Client: My target is a phage ABA sandwich domain-containing protein, or one domain of it: MKDPELDILIKELETTRDMSIASFDGVLHALAYLLAQTTLPSAENLSKTDAAMLIADEAYPNWSIHIRGRTNDRDGHWHCTLRENDSRDSDAAIGIGRSPVLAQAVLAALMRLAMAQKA

The starting minibinder has 80 residues: MKKFKGIPIILGDEPQEIELDKIIIQLEEDDSISVTITPIDDPEERKKLIKGLEKLLKKVKIDLHKELIEALIKFLKRLQ

Modelled complex:
Amino acid sequence: MKDPELDILIKELETTRDMSIASFDGVLHALAYLLAQTTLPSAENLSKTDAAMLIADEAYPNWSIHIRGRTNDRDGHWHCTLRENDSRDSDAAIGIGRSPVLAQAVLAALMRLAMAQKA
Amino acid sequence: MKKFKGIPIILGDEPQEIELDKIIIQLEEDDSISVTITPIDDPEERKKLIKGLEKLLKKVKIDLHKELIEALIKFLKRLQ
Repeated sequence: MKDPELDILIKELETTRDMSIASFDGVLHALAYLLAQTTLPSAENLSKTDAAMLIADEAYPNWSIHIRGRTNDRDGHWHCTLRENDSRDSDAAIGIGRSPVLAQAVLAALMRLAMAQKA
Repeated sequence: MKKFKGIPIILGDEPQEIELDKIIIQLEEDDSISVTITPIDDPEERKKLIKGLEKLLKKVKIDLHKELIEALIKFLKRLQ
């Protein structure tokens, strides 16, 4: 899978409230490519926050998950950061995702981290 | 290090910050929420955290807070 295809999926995760099943199938395929040894759920379950967090925990078991949500204005933004617990600067990779939908913020962070680790 | 400025309002009439060993939850005056989850390997610690989060869920009133806390509970239960 090419980086432009991955970037398109991340942009969709970060901007679209009502992603289609076809779009989640695309994300699932990207995660299978990026995370070869990780158990992945069905595309229907990928939209669930607990499923997205389980993927992150299995793929990066020593990493912390930081989530921040703000009420309310119209958009209610979620931010997710994935960071290695004992890392200072030497393991510099950070997963960062931002989305109006909580599960999608986690998935965007996960995809960015997985892309950085693969490079 | 230093706690950031905010009102960790969770229960009753007095603000408090909830720290459940491996989970730090902060509820702010502007109704935002932040959570940091570190790896949790001990099943007994996970059970205690789930119970604490279920108790917290009964007290929170804001849908954004409920959504995140519910997701945390589901996540921790699936690790069992």

Where does it sit?

Consultant: Along a target strand and against the neighboring helices. The binder's fourth strand pairs with target Ile65, Ile67 and Gly69 through backbone hydrogen bonds. Its second helix covers target Trp78 and Leu102 and a helical patch of Asp50, Met53, Leu54 and Asp57. All structures and binding effects here are a model's predictions, not measurements.

Client: Take this design as the template, to be replaced whenever a mutant beats it. What do D30Q, V35K and I37T do?

Consultant: Predicted affinity falls sharply, and the mutant cannot be placed reliably. In the template, binder Asp30 forms a salt bridge with target Arg70, while binder Val35 and Ile37 pair with target Ile67 and Ile65. Removing that charge and making the strand more polar could both hurt, but their effects cannot be separated.

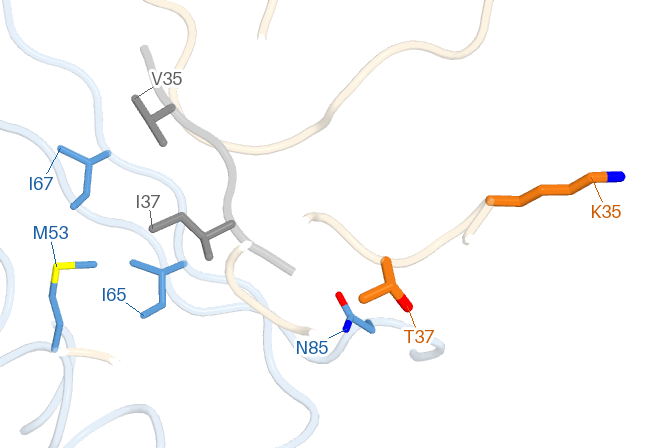
V35K and I37T, overlaid on the template's pose near target Met53, Ile65 and Ile67, with old side chains gray, new ones orange and target residues blue. Here and below, any dashes link polar atoms that lie close in one sampled model; the text counts only contacts that most of the models share.

Client: What about L68H with F75L, in the second helix?

Consultant: Again, predicted affinity falls steeply, with no dependable pose. Binder Leu68 normally rests against target Ile67 and Trp78, and binder Phe75 spans the helical patch. Histidine is more polar than leucine, and leucine covers less than phenylalanine, so both hydrophobic contacts may suffer.

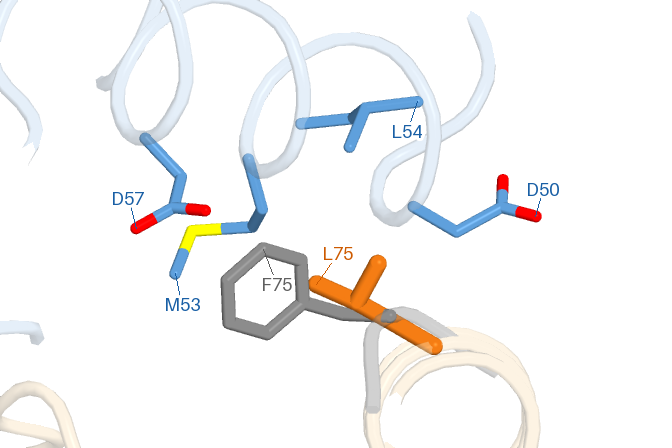
F75L beside target Asp50, Met53, Leu54 and Asp57.

Client: And I33M, L64F and F75S?

Consultant: A large fall in predicted affinity, and the placement is uncertain. In the template, binder Ile33 pairs with target Gly69, and binder Leu64 lies over target Gly69, Arg70, Thr71 and Trp78. Replacing the binder's Phe75 ring with a small polar serine is a plausible cause, though the other mutations may contribute.

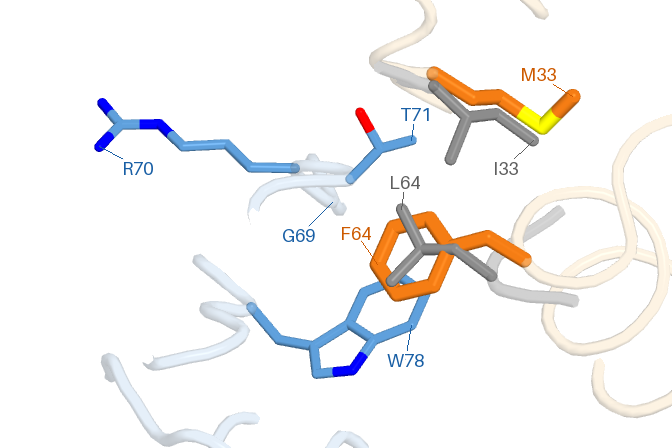
L64F and I33M near target Gly69, Arg70, Thr71 and Trp78.

Client: How does I37Q with L79G fare?

Consultant: Predicted affinity falls. Binder Gln37 keeps the backbone bond to target Ile65, but binder Gly79 loses the contact leucine made with target Leu54. Glycine also tends to destabilize helices, and glutamine may be a poor neighbor for a nonpolar surface.

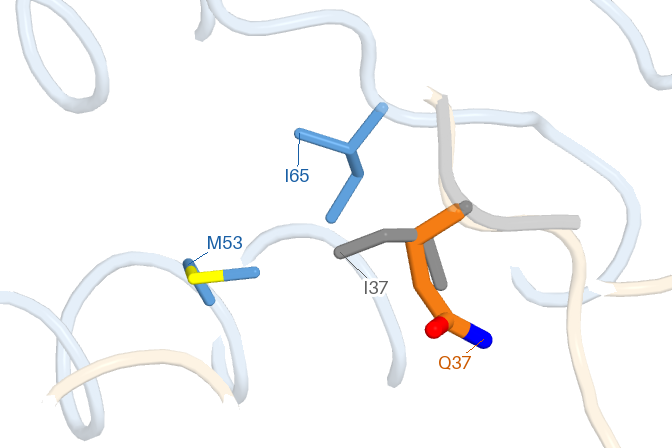
I37Q near target Met53 and Ile65.

Client: Suppose we make I33L, S34V and R78F.

Consultant: That mutant's predicted affinity falls a long way. Binder Leu33 and Val34 preserve the contacts with target Gly69 and Arg68. Binder Phe78 still touches target Leu54, but loses arginine's salt bridge to target Asp50. Binder Glu28 gains a salt bridge to target Arg68, while binder Asp30 and Val35 lose hydrogen bonds to target Thr71 and His66. The damage may therefore be spread across the interface.

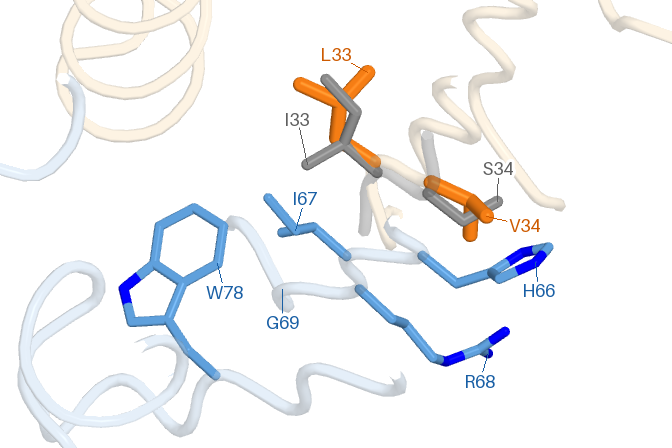
I33L and S34V along target His66, Ile67, Arg68 and Gly69.

Client: What happens with L64Y and L79K?

Consultant: Predicted affinity rises, and this mutant becomes the template. Binder Tyr64 covers the same target residues as leucine did. Binder Lys79 trades the contact with target Leu54 for a salt bridge to target Asp57, and binder Leu72 now reaches target Met53, although binder Asp30 loses its bond to target Thr71. The new charge pair is an appealing explanation, but neither mutation is tested alone.

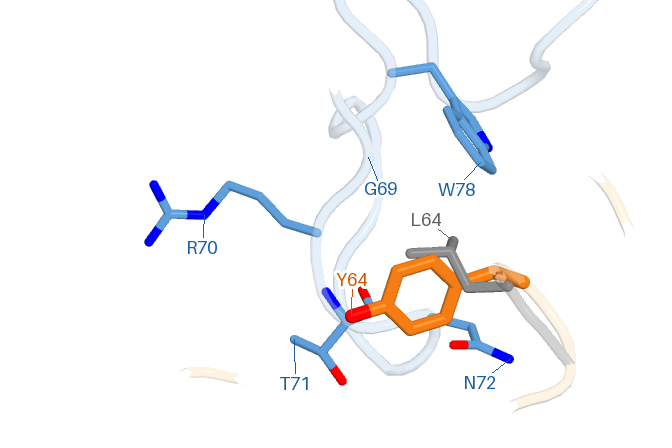
L64Y beside target Gly69, Arg70, Thr71 and Trp78.

Client: On that template, what do T36V and L68M give?

Consultant: Predicted affinity holds about level, so the template stays. Binder Val36 settles against target His66, which threonine only grazed. The longer binder Met68 adds target Leu102 to its contacts with Ile67 and Trp78. Meanwhile binder Ser34 and Leu72 lose touch with target Arg68 and Met53, so gains and losses may cancel.

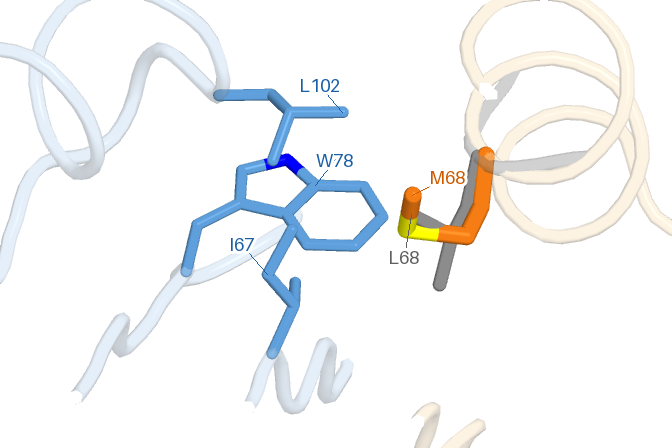
L68M among target Ile67, Trp78 and Leu102.

Client: How about K74I, F75L and K79L?

Consultant: Here predicted affinity falls heavily. Binder Ile74 still touches target Asp50, but without a complementary charge. Binder Leu75 keeps target Met53 and Leu54 while losing both aspartates, and binder Leu79 gives up the salt bridge to target Asp57. Binder Arg78 also loses its packing. A partly acidic patch probably suits these purely nonpolar replacements badly.

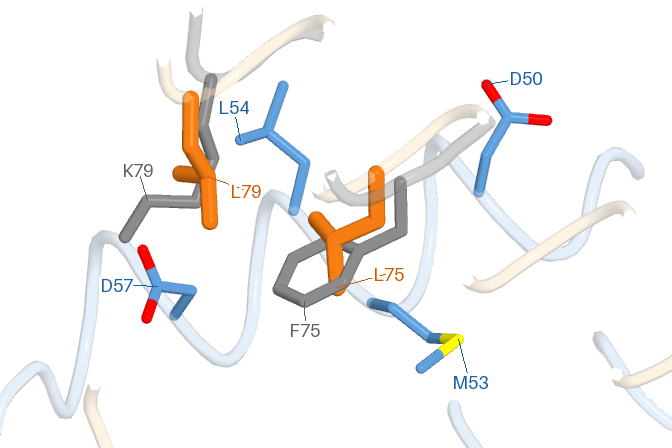
F75L and K79L facing target Asp50, Met53, Leu54 and Asp57.

Client: And Y64I together with L68M?

Consultant: The pair makes predicted affinity fall. Binder Ile64 retains tyrosine's partners, and binder Met68 again reaches target Leu102. Binder Ser34 and Leu72 again leave target Arg68 and Met53, but that also happened with T36V and L68M at no overall cost. The contacts don't explain the difference.

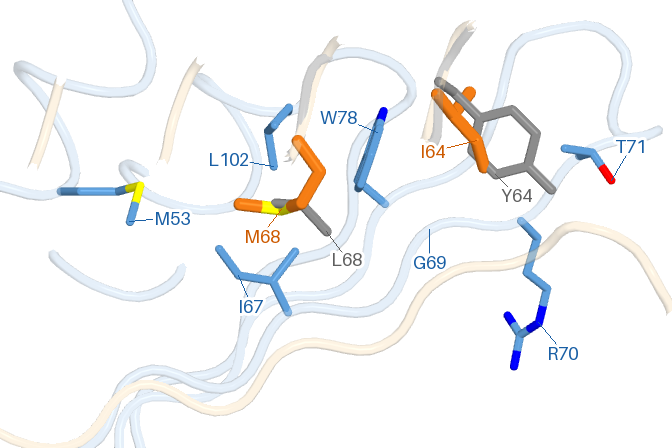
Y64I and L68M near target Ile67, Gly69, Thr71, Trp78 and Leu102.

Client: What do E67F and R78K do?

Consultant: Predicted affinity falls. Binder Phe67 touches target Leu102, as glutamate did. Binder Lys78 keeps the salt bridge to target Asp50 but no longer reaches Ala51, and binder Tyr64 slips off target Gly69. These modest changes don't identify a culprit, though keeping the charge pair evidently does not guarantee the result.

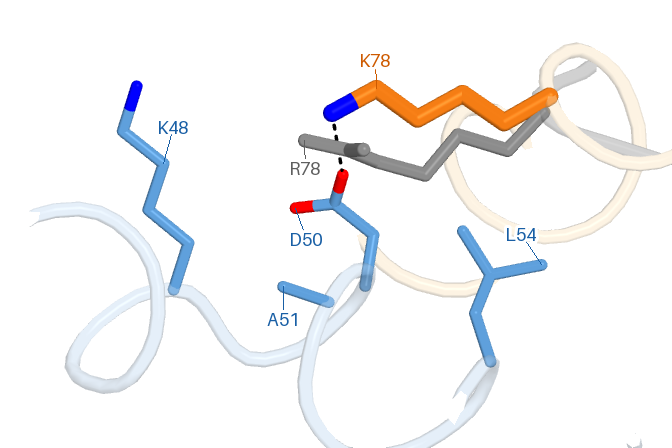
R78K beside target Asp50, Ala51 and Leu54.

Client: What if we combine Y64T, L68P and K74M?

Consultant: We get a fall in predicted affinity. The smaller binder Thr64 keeps target Thr71 and Trp78 but loses Gly69 and Arg70. Binder Pro68 loses target Ile67 and may distort its own helix, since proline cannot donate a backbone hydrogen bond. Binder Met74 stays against target Asp50, now uncharged. Thinner packing is a likely contributor.

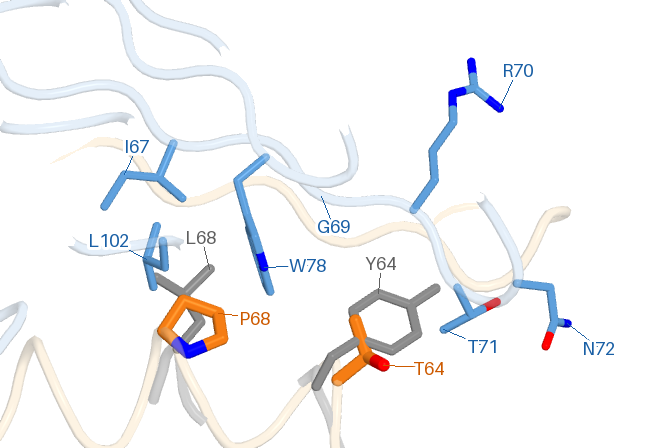
Y64T and L68P near target Ile67, Gly69, Arg70, Thr71 and Trp78.

Client: How does a mutant with D21G, S34N and Y64I compare?

Consultant: Its predicted affinity rises, making it the new template. Binder position 21, in a loop, has no lasting target contact either way. Binder Asn34 touches target Arg68 as serine did, and binder Ile64 keeps tyrosine's partners. Elsewhere, binder Thr36, Ile37 and Glu67 gain packing against target His66, Ile65 and Trp78, respectively, suggesting a snugger fit. Y64I also appeared in a losing mutant, so its companions seem to matter.

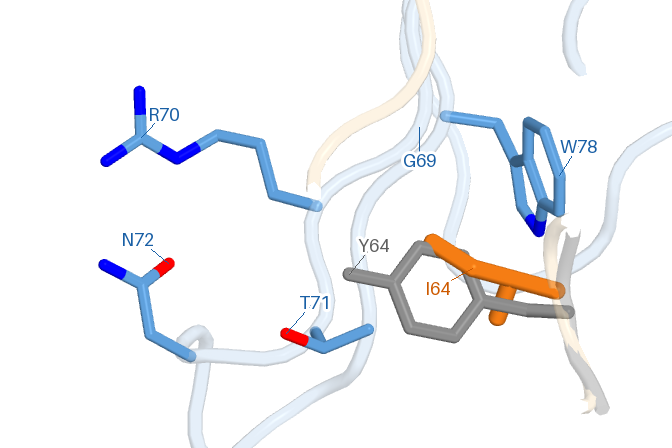
Y64I against target Gly69, Arg70, Thr71 and Trp78.

Client: From there, what about I33L and L68M?

Consultant: Predicted affinity falls. Binder Leu33 keeps its backbone bond to target Gly69, and binder Met68 extends to target Leu102, but binder Ser32 and Asn34 lose target Arg70 and Arg68. The strand may sit less closely. Reaching Leu102 with methionine has brought no net gain in any of these combinations.

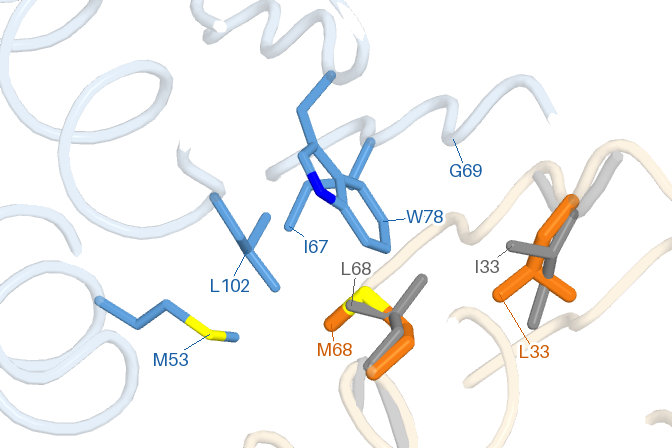
L68M and I33L near target Ile67, Gly69, Trp78 and Leu102.

Client: And I64V with L72M?

Consultant: Predicted affinity is essentially unchanged, and the template remains. Binder Val64 loses target Arg70 but keeps Gly69, Thr71 and Trp78. Binder Met72 only brushes target Met53, where leucine made firmer contact. Both spots appear to tolerate some variation among nonpolar side chains.

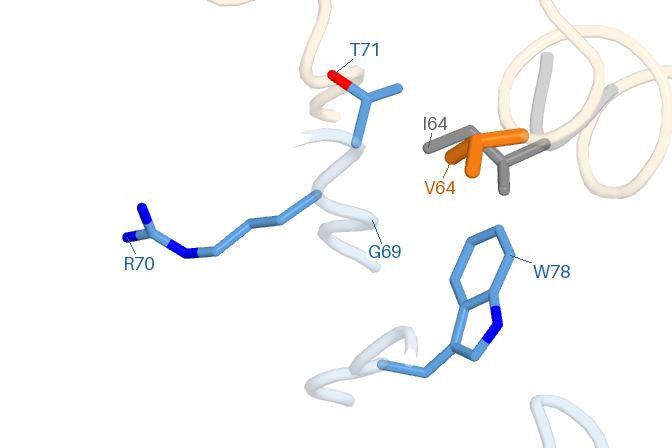
I64V beside target Gly69, Arg70, Thr71 and Trp78.

Client: What comes of D31N and E67Q?

Consultant: There is no real shift in predicted affinity, so neither is kept. Binder Asn31 eases away from target Thr71, and binder Gln67 keeps target Trp78 while losing Leu102. Neither original acid formed a salt bridge with the target, which may be why their charges seem dispensable.

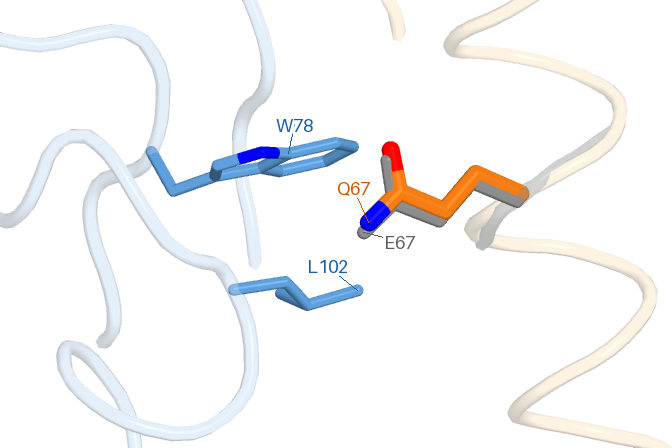
E67Q near target Trp78 and Leu102.

Client: And T38K with R78S?

Consultant: Predicted affinity stays about the same, leaving the template in place. Binder Lys38, in a loop, skims target Ser64 much as threonine did. Binder Ser78 loses the salt bridge to target Asp50 and nearly all of arginine's packing. That bridge thus looks optional here, and its loss is a doubtful explanation for the earlier fall with R78F.

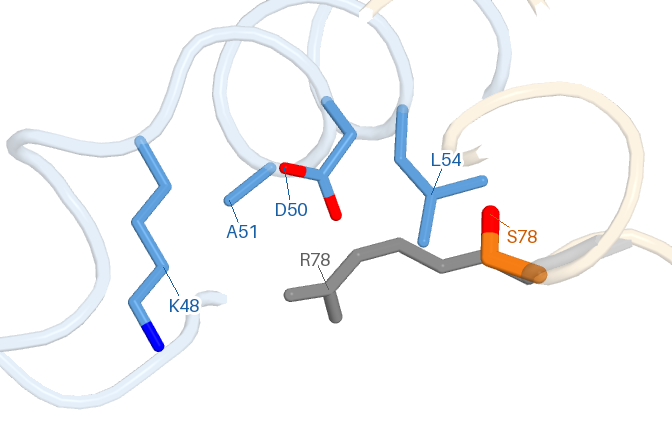
R78S near target Asp50, Ala51 and Leu54.

Client: Which design is best overall?

Consultant: The template carrying D21G, S34N, L64I and L79K relative to the start. It has higher predicted affinity and a confidently modelled interface: MKKFKGIPIILGDEPQEIELGKIIIQLEEDDSINVTITPIDDPEERKKLIKGLEKLLKKVKIDIHKELIEALIKFLKRKQ

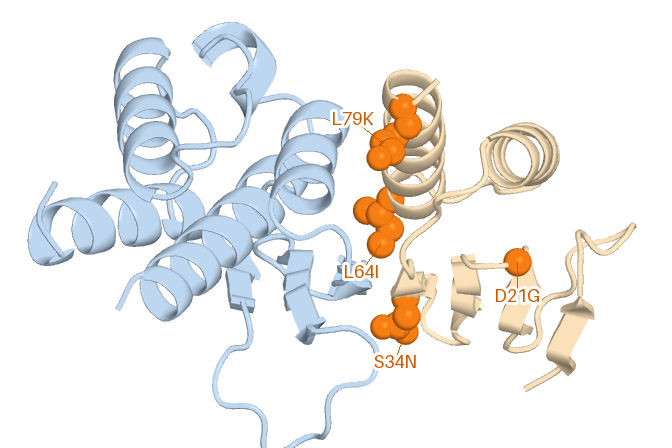
The final complex, with the target pale blue, the binder pale orange and side chains that differ from the start as orange spheres.

Client: So what does this target want from a binder?

Consultant: The predictions favor a paired strand backed by a closely fitting helix. On the strand, they favor keeping binder Ile33, Val35 and Ile37, nonpolar β-branched residues whose backbones pair with target Gly69, Ile67 and Ile65. On the helix, they favor leucine at binder position 68 against target Ile67 and Trp78, and a hydrophobic side chain at 64, where isoleucine, valine and tyrosine can each serve. Binder Phe75 appears central on target Met53 and Leu54, since every mutant replacing it falls sharply in predicted affinity. Lysine at binder position 79 complements target Asp57, while the charges at binder positions 31, 67 and 78 look more negotiable.

They argue against shrinking binder Phe75, putting polar residues at binder positions 35 and 37, introducing proline or glycine into the helix, and stripping the lysines that face target Asp50 and Asp57. Because the mutations all come in combinations, each preference remains an inference.